Side-chain preferences of a nanobody designed against a Pirellulaceae thioredoxin

The target was a thioredoxin from Pirellulaceae: MVKKISESAFEREVLDADVPVLVDFYANWCAPCRKMTPMLDKLMSEAKGRYKVVKVDTETESELATQYRVTTLPTLIVFTRGRAGKPLVGVQDKLTLMMALGLV

The starting binder was a nanobody of 118 residues: EVQLVESGGGLVQPGGSLRLSCTASGMDITDKVTGWYRQAPGNQRELAATIYMDDSIRYADSVKGRFTISRDKNTVYLQMNSLKPEDTAVYYCHLDVQISGDIIEKYWGQGTQVTVSS

The predicted pose of the binder on its target:
């Protein structure tokens, strides 16, 4: 399952990571967010150390969501060497996320 | 675009009460996610109370039993009783609207100051 991370762990788990990190900004009540759960779990299971997939609950990590200007749910951002890429707004398909991760 | 207008903030003594209102212009909010966050100086913004689409309610532990959230067709309210100096903060209403099967948009008010001071 995709790991939920807190604001306190974000620097270590995302910004300091040695591989690209796909961050899913979501809320538990958000039905569009849940549409991607099976695909994100599969993408994580296929990583083989090439990238990470994590998620951030925007209700509990509200300041982090504000910092990255998350005004739409879901929003996904790939971080590479601590730098945030272009936000991917709304439900995404696997190919789009693989492209953002640099895999295709 | 939805606009949220907060009112009801102000200065109150410890133990007092205030009622915040937030009106969503031209939108029925009874089937949406809406509520209140607050931010004290130097602190992170935190959830105070939220009503969800199924009318379930979440309160922060620090306000349970003292605050009551409710809503009408276009207005969400926060009744704040037994106020403490620790409740001093800017209170922001929020509204989340599903605009398609793939997208939720989040809206925020400008904030209203609540000051609890002896």
């Amino acid at each position: 399952m995709v790991k939920k991370i807190s604001e306190s762990a974000f620097e270590r788990e995302v910004l300091d990571a040695d591989v690209p990190v796909l961050v899913d900004f979501y809320a538990n009540w958000c039905a569009p967010c849940r549409k991607m759960t099976p695909m994100l779990d599969k993408l994580m299971s296929e990583a083989k150390g090439r990238y990470k997939v994590v998620k951030v609950d925007t209700e509990t990590e509200s300041e982090l969501a504000t910092q990255y200007r998350v005004t739409t749910l879901p929003t996904l951002i790939v971080f590479t060497r601590g730098r945030a890429g272009k936000p991917l707004v709304g439900v995404q398909d696997k190919l789009t996320l693989m492209m953002a991760l640099g895999l295709v | 675009e939805v606009q949220l207008v907060e009112s009801g903030g102000g200065l109150v003594q410890p133990g007092g009460s205030l009622r915040l209102s937030c009106t969503a212009s031209g939108m029925d909010i009874t089937d949406k996610v809406t509520g209140w966050y607050r931010q004290a100086p130097g602190n992170q913004r935190e959830l105070a109370a939220t009503i969800y689409m199924d009318d379930s309610i979440r309160y922060a532990d620090s306000v349970k039993g003292r605050f009551t959230i409710s809503r009408d067709k276009n207005t969400v309210y926060l009744q704040m009783n037994s106020l403490k100096p620790e409740d001093t903060a800017v209170y922001y209403c929020h509204l989340d609207v599903q605009i398609s099967g793939d997208i939720i948009e989040k809206y925020w008010g400008q904030g209203t100051q609540v000051t609890v001071s002896s």

Residues are numbered sequentially along each chain, not by an antibody scheme. The site comprised the target's W29 to K35 segment, loops around T72 and V91, and a polar patch including E7, E59, S62, E63 and T66. The binder's CDR3 ran past W29 and P32 and formed backbone hydrogen bonds with the loops, while CDR2 and the framework met the polar patch. Every structure and binding outcome described here was computed, not measured. Each step was compared with the reference, the best design up to that point.

The first step, I to L at position 57, gave no change in predicted affinity. Neither isomer of this CDR2 residue made steady contact with the target, which probably explains the indifference. The binder's L47 gained a contact with the target's E59, without evident benefit, and the starting design remained the reference.

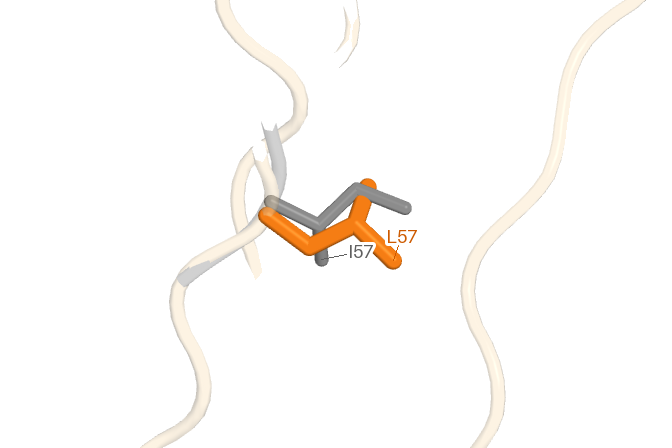
I to L at position 57, with no target residue near enough to draw; close-ups show old side chains in gray, new ones in orange and target residues in blue. Here and below, any dashes link polar atoms that lie close in one sampled model; only those that persist from model to model count as bonds in the text.

The next step changed R to K at position 58, and predicted affinity was maintained. Lysine reproduced the salt bridge from this CDR2 position to the target's E59, suggesting that either long, positive side chain could serve. The reference kept arginine.

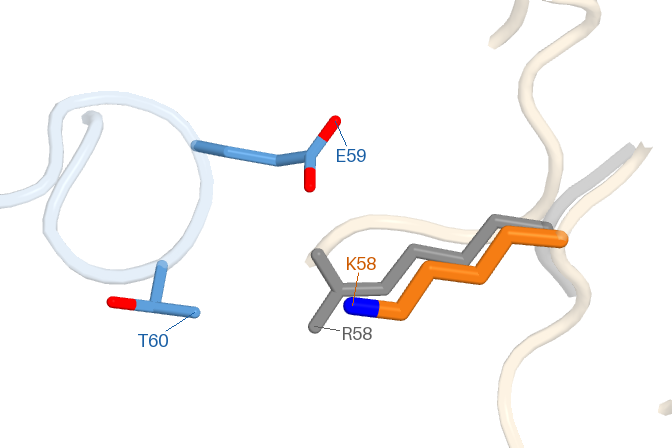
R to K at position 58, beside the target's E59 and T60.

With D to E at position 102, the binder was predicted to underperform the reference. The CDR3 aspartate had formed a salt bridge with the target's K35 while lying against V91 and hydrogen bonding to it, backbone to backbone. Glutamate preserved the V91 contacts but lost the bridge, presumably because its extra methylene misplaced the charge. A new backbone hydrogen bond from the binder's R45 to the target's E63 did not compensate, and aspartate stayed.

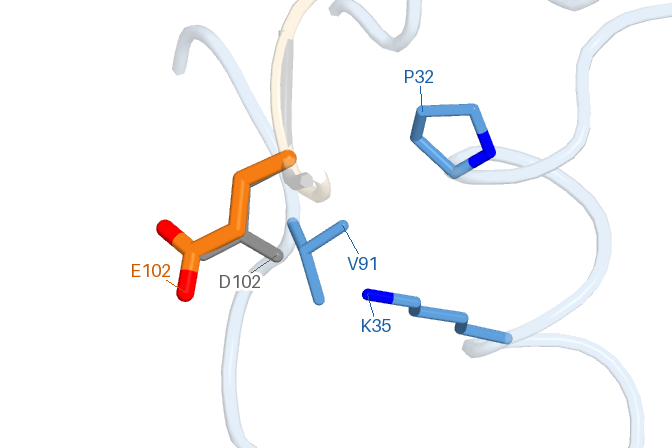
D to E at position 102, with the target's P32, K35 and V91.

The variant with E to R at position 105 showed a gain in predicted affinity. The CDR3 glutamate had hydrogen bonded to the target's T72, whereas arginine only grazed T71 and T72. These contacts did not explain the gain, although they implied that the original bond was dispensable. This variant became the reference.

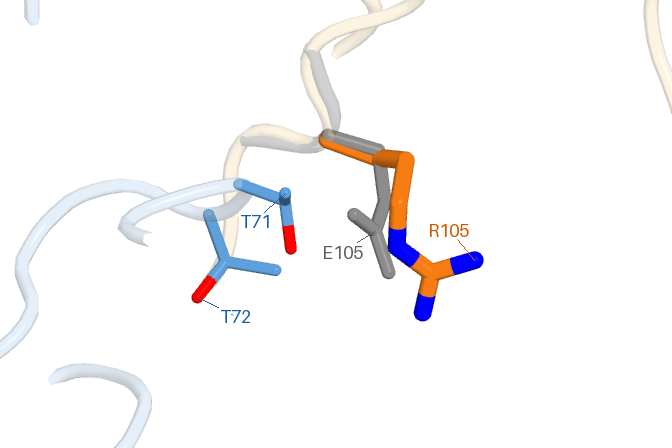
E to R at position 105, near the target's T71 and T72.

When D to M at position 96 was combined with D to L at position 102, predicted affinity worsened sharply. No reliable binding arrangement emerged. In the reference, D96 of CDR3 rested against the target's W29, and D102 paired with K35. Leucine could not supply that charge pairing, but the step could not apportion the loss between the mutations. Both were discarded.

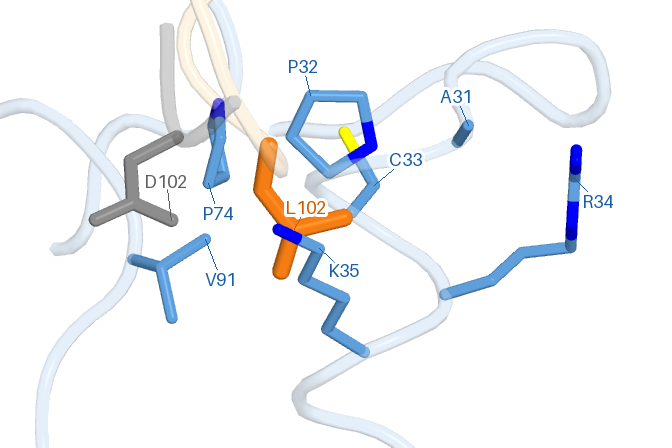
D to L at position 102, overlaid on the earlier design's pose, with target residues including P32, K35 and V91.

Carrying G to D at position 101 and I to V at position 104, the binder was predicted to outperform the reference. Residue 101 kept its backbone hydrogen bond to the target's K35 and now placed a negative charge near that lysine, possibly a favorable addition, although no new salt bridge appeared. Valine at 104 still lay against the target's W29 and P32 and kept the backbone bond to L73, but no longer packed against that leucine. Neither mutation could be credited from this step alone, and both entered the reference.

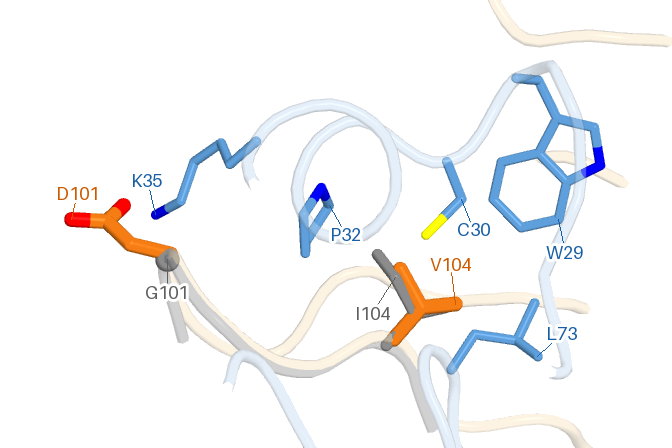
G to D at position 101 and I to V at position 104, with the target's W29, P32, K35 and L73.

Changing S to R at position 100 produced a large loss in predicted affinity. Both side chains merely brushed the target's P32, but the salt bridge between the binder's D102 and the target's K35 disappeared. The arginine may have competed for nearby aspartates or altered the shape of CDR3. Serine was retained.

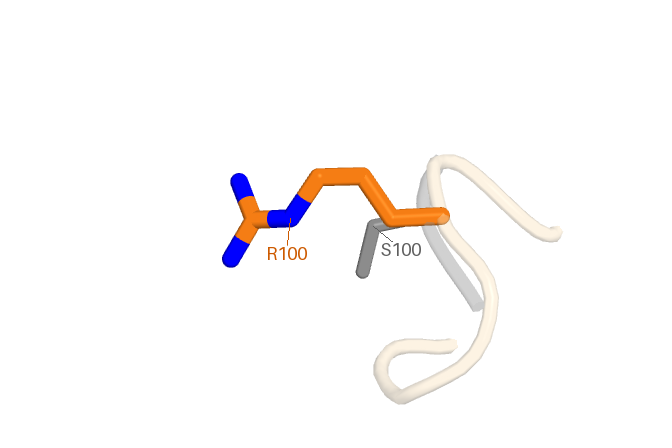
S to R at position 100, with no target residue close enough to be drawn.

The following step paired Y to H at position 52 with D to E at position 102, and predicted affinity fell steeply. The complex could not be modelled with confidence. Y52 of CDR2 had packed against the target's W29 and E59 and hydrogen bonded to E59, a reach that the shorter histidine might not match. Since E102 had already been unfavorable alone, the share due to histidine was uncertain. The reference was unchanged.

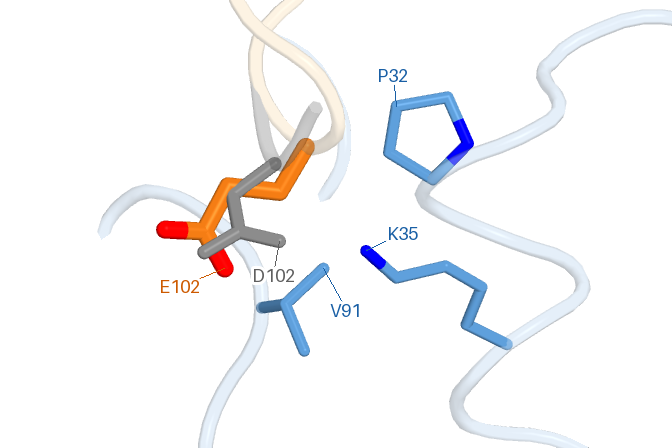
D to E at position 102, overlaid on the earlier design's pose, with the target's P32, K35 and V91.

With D to M at position 96 as its only mutation, the binder was predicted to fall far short of the reference. Methionine still touched the target's W29, but contacts shifted elsewhere. The binder's L47 and K106 lost their packing on the target's E59 and L73, respectively, while R45 gained a backbone hydrogen bond to the target's S62 and V104 reached C30. The small aspartate may have helped seat CDR3 in a way that methionine could not, and it was kept. This mutation could thus have accounted for much of the earlier loss alongside L102.

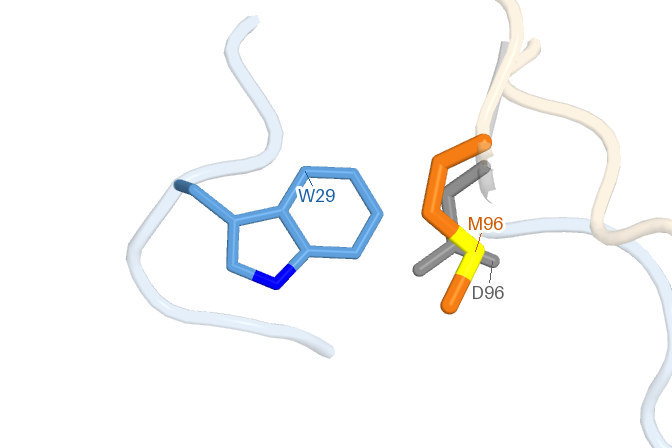
D to M at position 96, against the target's W29.

Reverting V to I at position 104 left predicted affinity about the same. Isoleucine recovered the packing on the target's L73 and kept the other contacts, so either branched hydrophobic residue appeared adequate. By inference, the earlier joint gain owed more to D101 than to V104. Valine remained in the reference.

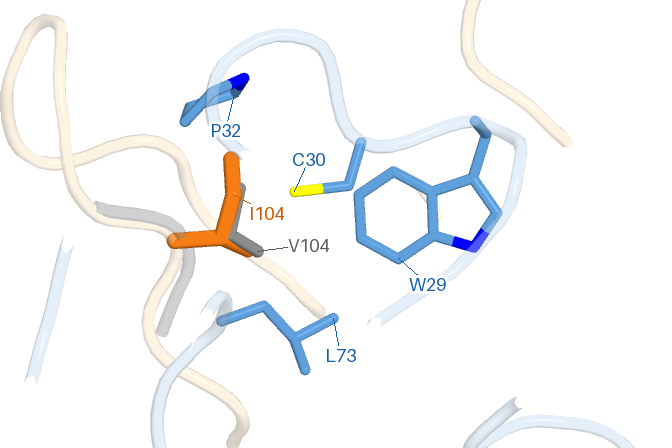
V to I at position 104, among the target's W29, C30, P32 and L73.

On changing Y to F at position 52, predicted affinity worsened greatly. The ring still packed against the target's W29 and E59, but without a hydroxyl it could not hydrogen bond to E59. That glutamate now lay close to the binder's D96, a potentially repulsive pairing. The binder also lost the Q44 hydrogen bond to the target's E7 and the L47 contact with E59, though V104 gained contact with C30. The hydroxyl seemed to help position the wider interface, and tyrosine stayed.

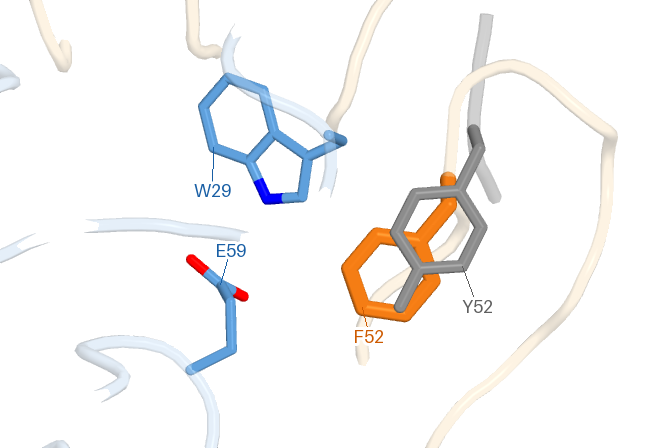
Y to F at position 52, beside the target's W29 and E59.

With D to K at position 101, the binder was expected to bind less well than the reference. The backbone hydrogen bond to the target's K35 survived, so the likelier cause was a positive charge placed near that lysine. This agreed with the apparent benefit of aspartate over glycine, and D101 was retained.

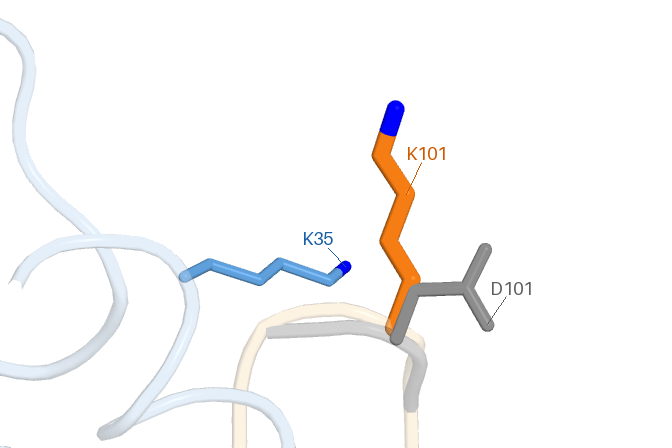
D to K at position 101, next to the target's K35.

The variant with V to N at position 104 showed a large loss in predicted affinity. It yielded no dependable model of the complex. Valine and isoleucine had both covered the largely nonpolar surface of the target's W29 and P32, where a polar amide would probably shed water without finding good partners. The reference kept valine.

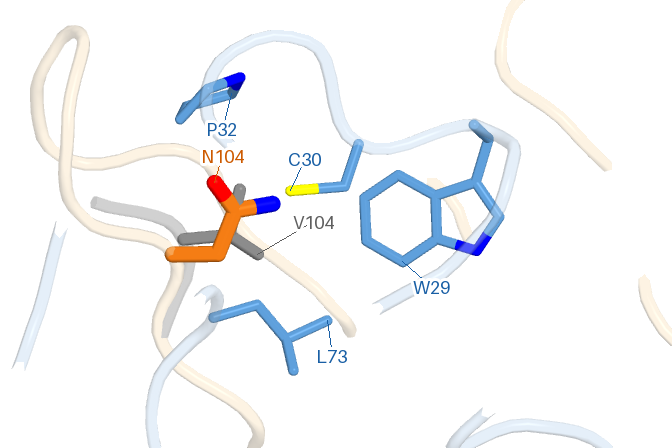
V to N at position 104, overlaid on the earlier design's pose, with the target's W29, C30, P32 and L73.

After R to T at position 58, predicted affinity worsened. The short, neutral threonine lost the salt bridge to the target's E59 and made no steady contact in its place. Together with the tolerance of lysine, this pointed to a need for a positive charge with sufficient reach. Arginine was kept.

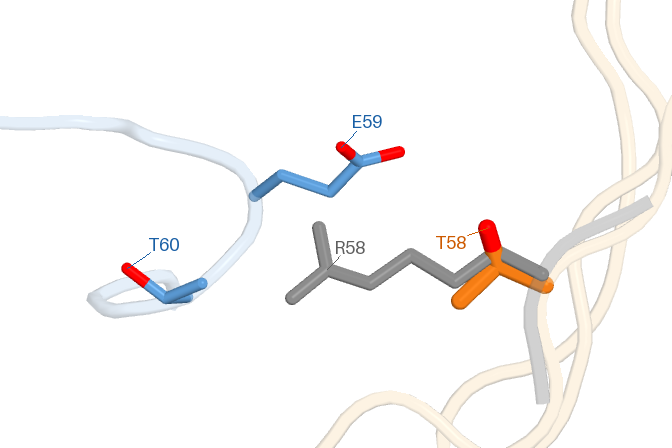
R to T at position 58, near the target's E59 and T60.

Given K to L at position 106, the binder was predicted to surpass the reference. Like lysine, leucine at this CDR3 position made a backbone hydrogen bond with the target's T71 and packed against T71 and L73. It plausibly suited that surface by offering hydrocarbon without a charge to accommodate. The binder's R45 also gained hydrogen bonds to the target's S62, and V104 met C30, although the latter contact had appeared in poorer variants too. The mutation was carried forward.

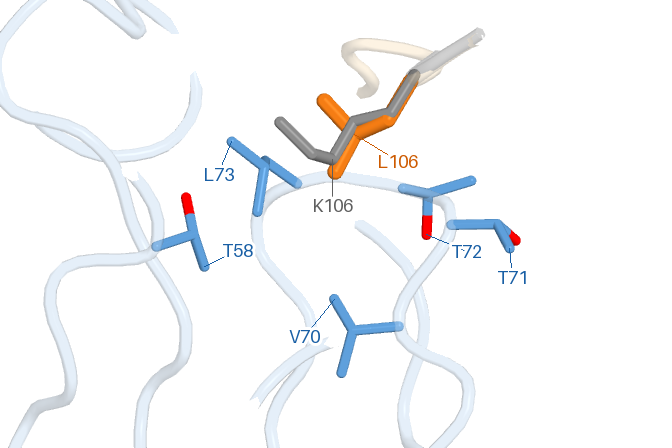
K to L at position 106, with target residues including T71, T72 and L73.

Combining V to I at position 33 with Q to I at position 98 gave a large drop in predicted affinity. In CDR1, I33 touched the target's W29 as valine had, while in CDR3, I98 lost the contact that glutamine had made with P32. That lost contact or crowding at W29 could have been responsible, but neither mutation was tested alone. Neither was adopted.

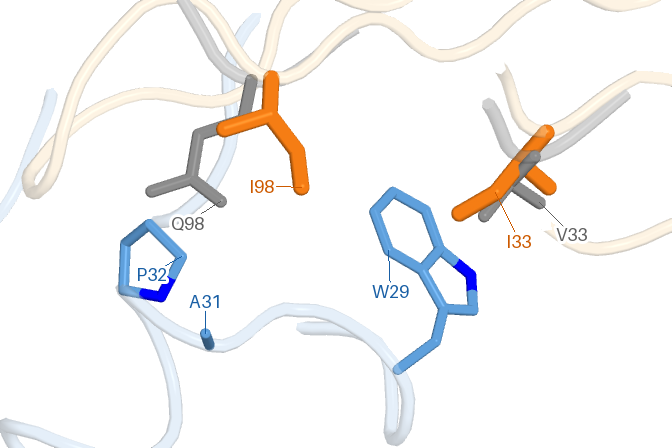
V to I at position 33 and Q to I at position 98, with the target's W29, A31 and P32.

The best design overall therefore carried D101, V104, R105 and L106, all in CDR3. It was predicted to bind far better than the starting nanobody, with a confidently modelled interface in which R105 now hydrogen bonded to the target's T71.

Its sequence was: EVQLVESGGGLVQPGGSLRLSCTASGMDITDKVTGWYRQAPGNQRELAATIYMDDSIRYADSVKGRFTISRDKNTVYLQMNSLKPEDTAVYYCHLDVQISDDIVRLYWGQGTQVTVSS

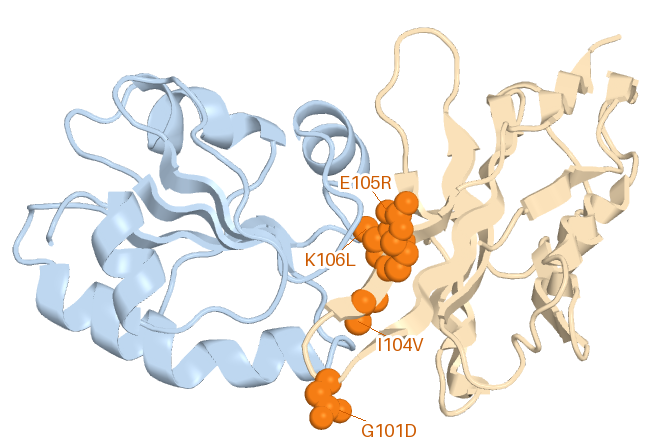
The whole final complex, with the target in pale blue, the binder in pale orange and the side chains differing from the start as orange spheres.

Taken together, the predictions favored a CDR3 that hydrogen bonded to the backbone of the target's T71, L73 and V91 and covered the neighboring nonpolar surface. This called for valine or isoleucine at binder position 104, over the target's W29 and P32, and leucine at 106, against T71 and L73. Near the target's K35, they favored aspartate at binder positions 101 and 102. The target's E59 was best served by the binder's Y52, with its hydroxyl, and by arginine or lysine at 58. Aspartate was preferred at 96 and arginine at 105, for less clear reasons, while the framework contacts with the polar patch were never directly mutated.

The changes to avoid, on the same predictions, were a positive charge at binder position 100 or 101, a longer acid at 102, a polar amide at 104, methionine at 96, removal of the hydroxyl at 52 or the charge at 58, and isoleucine at 33 and 98 together.